The target was the HPr-rel-A system PqqD family peptide chaperone from Sphaerotilaceae.

Target sequence: MIHWRLGGLTSLHWQHFDGDWVIYDDGSGQTLAADPVIAGALMALESGCSTLADIEAQVRRDLQIDADGDLNERLADGLAFLSQIGLIEAGAE

Starting nanobody, numbered sequentially along the chain: QVQLVESGGGLVQPGGSLRLSCAASGSSFSGAKMGWYRQAPGKQRELVAHIRISGSIYYADSVKGRFTISRDNAKNTVYLQMNSLKPEDTAVYYCNERAVDIGVYYVGDPREYESWGQGTQVTVSS

Here is the predicted structure of the unmutated complex.
């Protein structure tokens, strides 16, 4: 079971545009565009969620998603990408 | 710039096997999804298989049980092992990378959201 967390130098600044988000990370200087699902995952991490299951549950509540059968895969892909670019990291509990 | 280079195509008899490779350069698998499409003469390009950055895999019904997709992140390469080949598998096979499907990407660094290889011919014929 992976426990995700924001990277140690990650410091996010958020701006909402037409249903999507622009996110600037002070730590890396990277700027990302994220849809509501991936933005919600990062917000869940900021609020203390750490596992895919908890992040998914929080995103489903926040976005009122009941019927999206591939949400788990979308989140897993997004978290893996964010980890690959260093914005989040996997930690041992 | 991401470049995708396919190899491993060729002529094979029905029931035979081929292994396609797609090497990505200029990227460390920063794409969310890599996969294989095919296009037979006079037909539309169709999805054969894809593998997500998370490891999730999809196969078209026509190839399930016969084809296996895998990726080697150390080599930035995706493979398609094709077994029990049939004449209907004859096509040009294209490797594809698609970043936009995961819902997150770099702003101000306009990577093409989709990259294609040049294609490799697979011919299954007696």
């Amino acid at each position: 079971m992976i426990h995700w967390r924001l990277g140690g130098l990650t410091s996010l600044h958020w701006q909402h545009f037409d249903g999507d988000w622009v996110i600037y990370d002070d730590g890396s200087g990277q700027t990302l565009a994220a849809d509501p699902v991936i933005a919600g995952a990062l917000m869940a991490l900021e609020s203390g969620c750490s596992t895919l299951a908890d992040i998914e549950a929080q995103v489903r509540r926040d976005l009122q998603i009941d019927a999206d059968g591939d949400l788990n895969e979308r989140l897993a892909d997004g978290l893996a990408f964010l980890s690959q670019i260093g914005l989040i990291e996997a930690g041992a509990e | 710039q991401v470049q995708l280079v396919e190899s491993g195509g060729g002529l094979v008899q029905p029931g035979g096997s081929l292994r396609l490779s797609c090497a990505a350069s200029g990227s460390s698998f920063s794409g969310a999804k890599m996969g294989w499409y095919r296009q037979a003469p006079g037909k539309q390009r169709e999805l054969v298989a894809h593998i997500r950055i998370s490891g999730s895999i999809y196969y078209a019904d026509s190839v399930k049980g016969r084809f296996t997709i895998s990726r080697d992140n150390a080599k930035n390469t995706v493979y398609l092992q094709m077994n029990s080949l049939k004449p209907e598998d004859t096509a040009v096979y294209y490797c594809n990378e698609r970043a936009v499907d995961i819902g997150v990407y770099y702003v101000g660094d306009p990577r093409e959201y989709e990259s294609w290889g040049q294609g490799t011919q697979v011919t299954v014929s007696s």

All structures were computed, and each outcome reflects a prediction of interface quality rather than a measurement.

The first design carried I102T in CDR3, and the modelled interface deteriorated. The binder's Ile102 had rested against target Asp77 and Phe81, but with threonine the complex could not be placed reliably. The smaller, more polar side chain probably covered the phenyl ring less well.

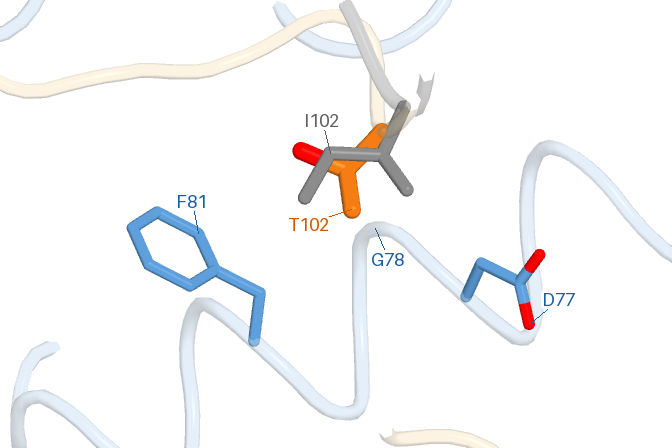
I102T near target Asp77, Gly78 and Phe81, with the old side chain gray, the new one orange and target residues blue. These views use one predicted model apiece and draw its polar contacts as dashes; the text counts only contacts that most of the models share.

Y105R, also in CDR3, was predicted to boost binding greatly and became the baseline. Like tyrosine, arginine lay against target Ala33 and shared a backbone hydrogen bond with it. Elsewhere, binder Arg111 gained a salt bridge to target Asp20, while binder Arg52 and Ser56 lost their packing on target Asp77 and hydrogen bond to target Glu73, respectively. The local contacts did not explain the gain, though positive charge may have suited this acidic target.

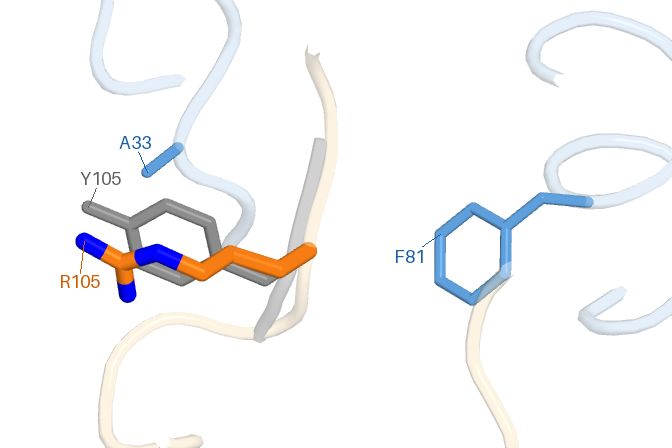
Y105R with target Ala33 and Phe81.

With the neighboring change Y106I, the nanobody was predicted to bind more weakly. Tyr106 had hydrogen-bonded to target Gln30 and packed against Gln30, Leu32, Phe81 and Ile85. Isoleucine, which has no polar group, kept only Leu32 and Ile85. The Arg111 salt bridge also disappeared, as did contact between binder Ser30 and target Phe81. The baseline stayed.

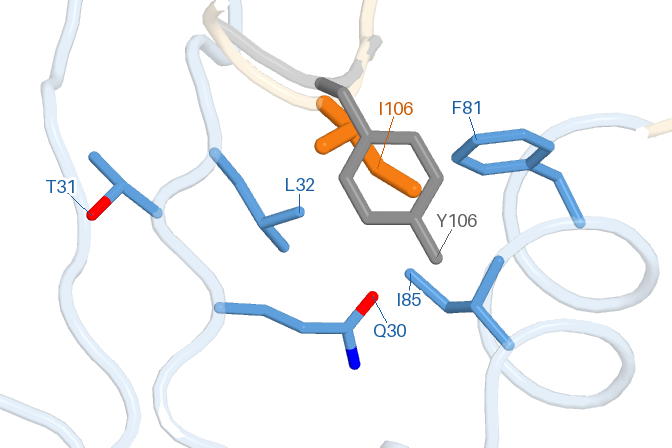
Y106I among target Gln30, Leu32, Phe81 and Ile85.

A32D, in CDR1, was expected to reduce affinity sharply. The binder's Ala32 had made no consistent contact with the target, yet aspartate left the binding mode uncertain. With no direct contact to account for this, an unwelcome negative charge or a disturbed loop were possible causes.

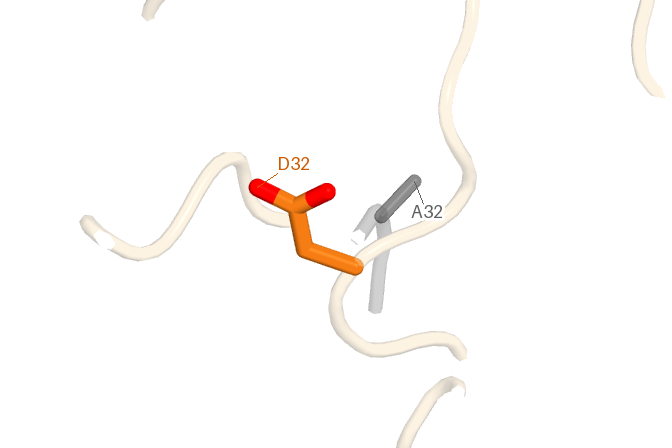
A32D, with no target residue close enough to be drawn.

In CDR2, I53N made the modelled interface deteriorate severely. Ile53 had sat on a target helix, against Asp77, Ala80 and Phe81, whereas the asparagine design had no dependable docking position. An amide was presumably a poor partner for the nonpolar alanine and phenylalanine side chains.

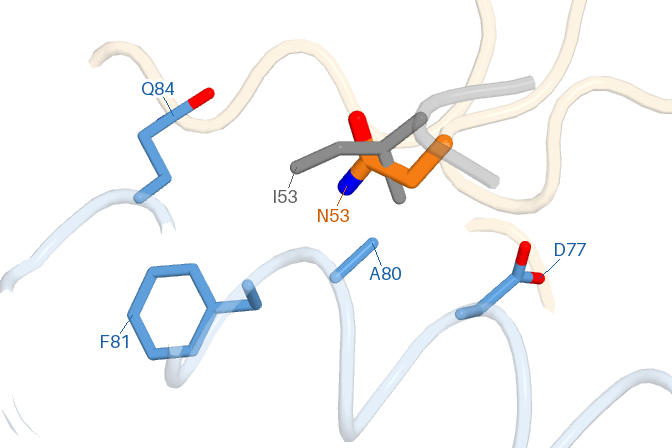
I53N laid onto the earlier design's pose, with target Asp77, Ala80, Phe81 and Gln84.

S54A, one residue along, left predicted binding essentially unchanged and was not kept. Serine had touched target Ala76 and Asp77 and hydrogen-bonded to the latter. Alanine touched the same residues and bonded to Asp77 through its backbone, suggesting that the hydroxyl was dispensable. The earlier Arg52 packing and Ser56 hydrogen bond returned, while the binder's Arg111 lost its salt bridge.

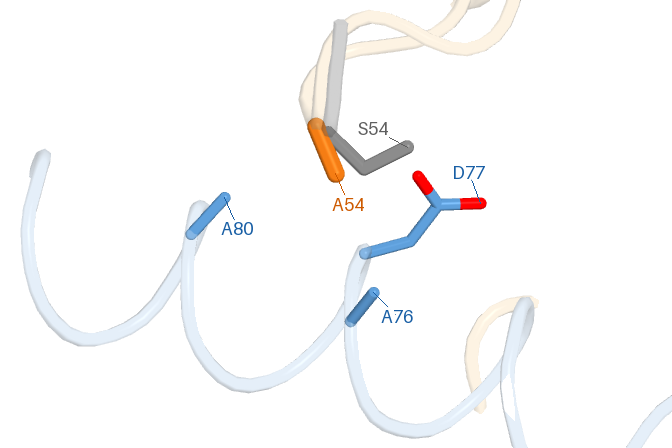
S54A beside target Ala76, Asp77 and Ala80.

The next design introduced S56R in CDR2 and was predicted to bind more tightly. Serine had only grazed target Glu73, while the longer arginine reached a hydrogen bond with target Asn72. This bond, perhaps aided by positive charge near Glu73, seemed to outweigh the loss of binder Ser54's packing against target Asp77. The baseline now carried S56R+Y105R.

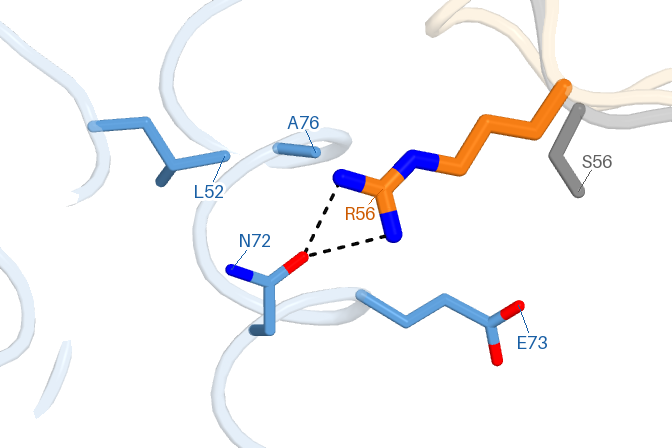
S56R near target Leu52, Asn72, Glu73 and Ala76.

G103W, in CDR3, was predicted to diminish binding drastically. Gly103 had made a backbone hydrogen bond with the backbone of target Asp35, and no convincing complex emerged with tryptophan. Such a close approach may have left no room for an indole ring, or the loop may have needed glycine's conformational freedom.

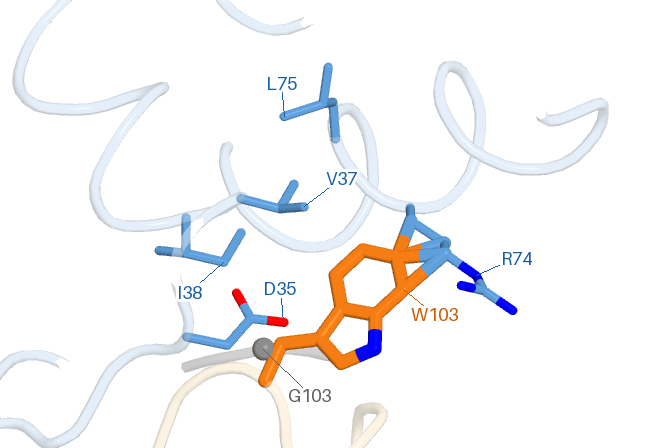
G103W with target Asp35, Val37, Ile38, Arg74 and Leu75.

Reversing the charge in CDR2 with R56E was expected to reduce affinity. The hydrogen bond to target Asn72 vanished, and the new carboxylate sat close to that of target Glu73, where repulsion was likely. The baseline kept Arg56.

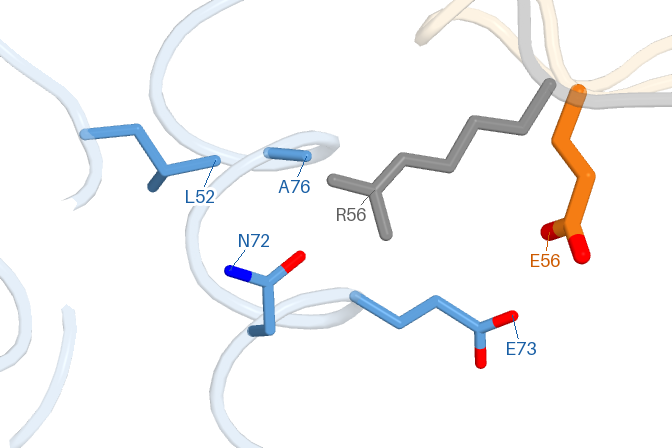
R56E near target Asn72, Glu73 and Ala76.

With A32I in CDR1, the modelled interface improved. Where alanine had lacked a stable contact, isoleucine brushed target Asp77 and Phe81, and binder Ser30 gained a hydrogen bond from its backbone to target Gln84. A larger nonpolar side chain may have filled spare room at the edge of this patch, where aspartate would have brought its charge near Asp77. The baseline became A32I+S56R+Y105R.

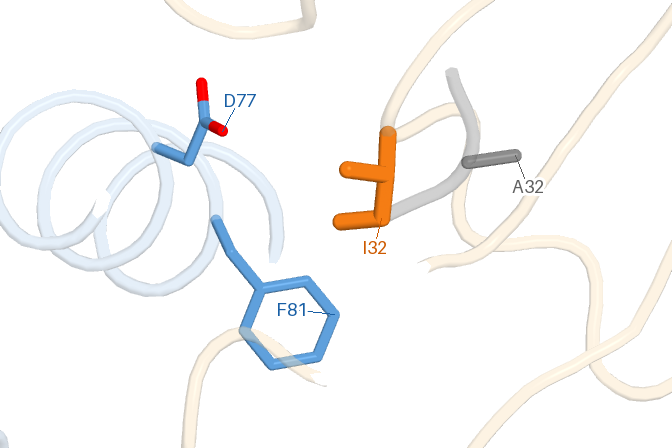
A32I beside target Asp77 and Phe81.

A99V, in CDR3, had no appreciable effect on predicted affinity and was set aside. Neither side chain touched the target consistently. Binder Ser30 bonded to target Gln84 in a different way, binder Ile32 settled against target Asp77, and binder Ile53 lost contact with Gln84, all with no net benefit.

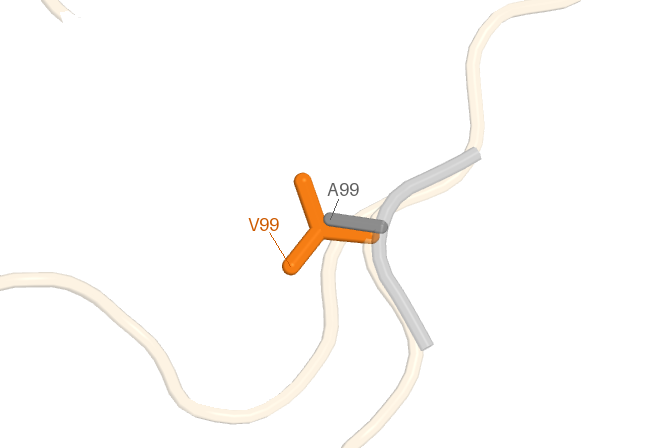
A99V, with no target residue near enough to be shown.

After the CDR3 change Y106H, the modelled interface held level, so Tyr106 remained. Histidine reproduced tyrosine's hydrogen bond to target Gln30 and its packing against Gln30, Leu32 and Ile85. Taken with the isoleucine result, this suggested that the site favored an aromatic ring bearing a polar group.

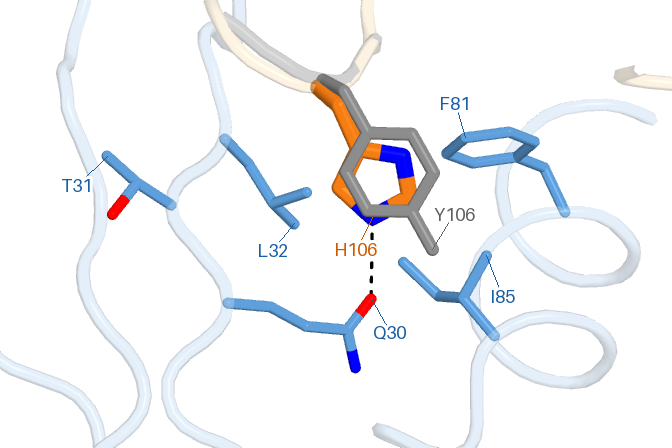
Y106H among target Gln30, Leu32, Phe81 and Ile85.

The design with I102Y in CDR3 was predicted to bind far more weakly. Tyrosine still lay against target Asp77 and Phe81, so the contacts alone did not explain the drop. Since the smaller threonine had also fared worse, isoleucine's size and wholly nonpolar shape probably suited this spot better than either alternative.

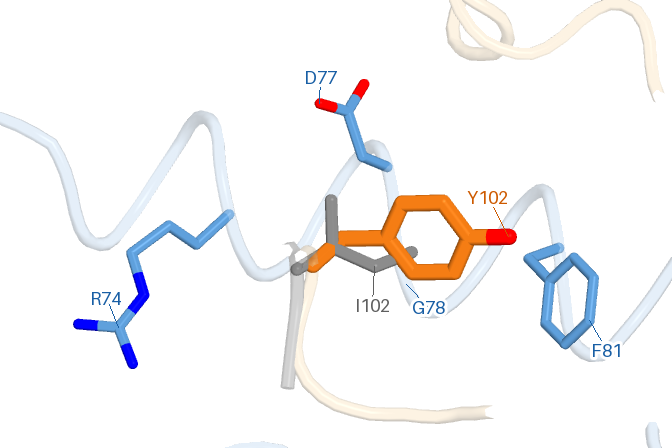
I102Y with target Arg74, Asp77, Gly78 and Phe81.

R105M, further along CDR3, was expected to reduce affinity substantially. Arginine had packed and paired backbones with target Ala33, but methionine gave no trustworthy arrangement of the complex. Because methionine is also long and flexible, and uncharged tyrosine had likewise trailed arginine, the charged tip seemed to matter, although no salt bridge from Arg105 was seen.

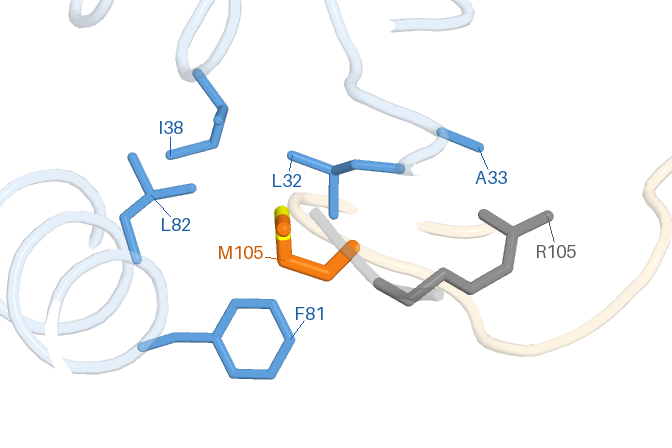
R105M near target Leu32, Ala33, Ile38 and Phe81.

The modelled interface deteriorated markedly with I53T in CDR2. Isoleucine had spanned target Asp77, Ala80, Phe81 and Gln84, whereas threonine reached only Ala80. Binder Ser30 also lost its bond to Gln84, and new packing of binder Arg56 against target Glu73 did not compensate. As with asparagine, giving up nonpolar bulk appeared costly.

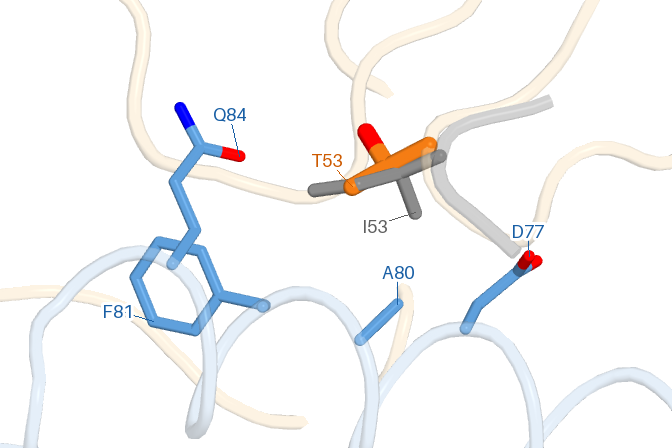
I53T facing target Asp77, Ala80, Phe81 and Gln84.

R52H, in the same loop, was predicted to diminish binding strongly. Arg52 had packed against target Glu73 and formed salt bridges with Glu73 and Asp77. Histidine, shorter and mostly neutral, offered only a hydrogen bond to Asp77. Binder Ser54 gained packing on Asp77, and binder Arg56 traded its bond with target Asn72 for packing on Glu73. The lost charge pairing was the likeliest cause.

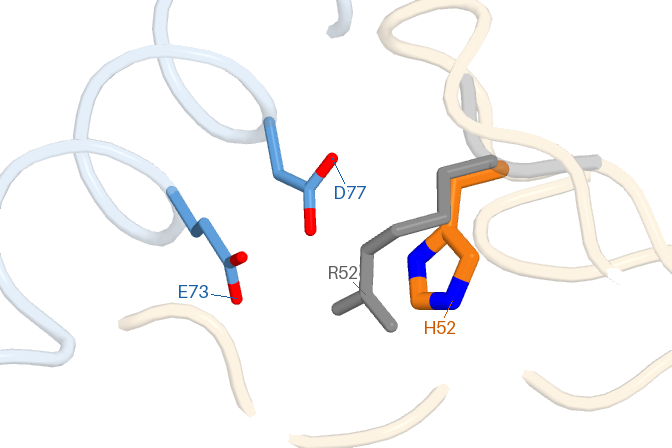
R52H with target Glu73 and Asp77.

The best design overall was A32I+S56R+Y105R. It had a confidently modelled interface and was predicted to bind much more tightly than the starting nanobody.

Final sequence: QVQLVESGGGLVQPGGSLRLSCAASGSSFSGIKMGWYRQAPGKQRELVAHIRISGRIYYADSVKGRFTISRDNAKNTVYLQMNSLKPEDTAVYYCNERAVDIGVRYVGDPREYESWGQGTQVTVSS

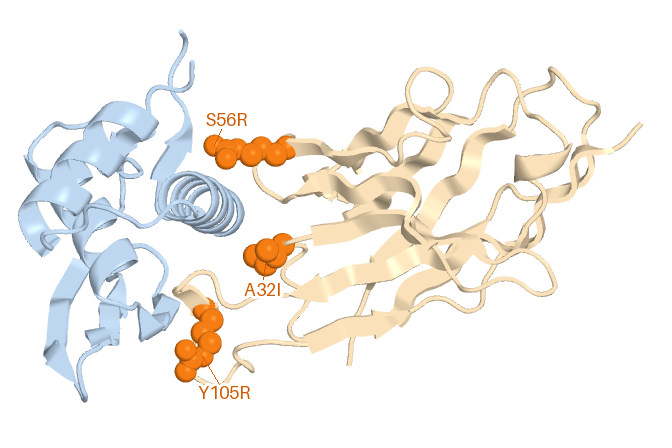
The final complex, with the target pale blue, the binder pale orange and the side chains that differ from the start as orange spheres.

The predictions favored a binder that combined nonpolar packing, positive charge and backbone pairing. The helical patch around target Phe81 preferred isoleucine at binder positions 53 and 102, and at position 32 on its edge. Beside it, target Glu73 and Asp77 favored the salt bridges of binder Arg52, and binder Arg56 reached target Asn72. Position 54 accepted either serine or alanine.

In CDR3, Gly103, Arg105 and Val107 bonded through their backbones to target Asp35, Ala33 and Thr31, while binder Val104 covered target Leu32, Ile38 and Phe81. Valines 104 and 107 were never varied. The models preferred glycine at binder position 103, arginine at 105, and a ring able to hydrogen-bond to target Gln30, either tyrosine or histidine, at 106. They disfavored acidic residues at 32 and 56, small polar ones at 53 and 102, bulky aromatics at 102 and 103, and loss of the positive charge at 52 or 105.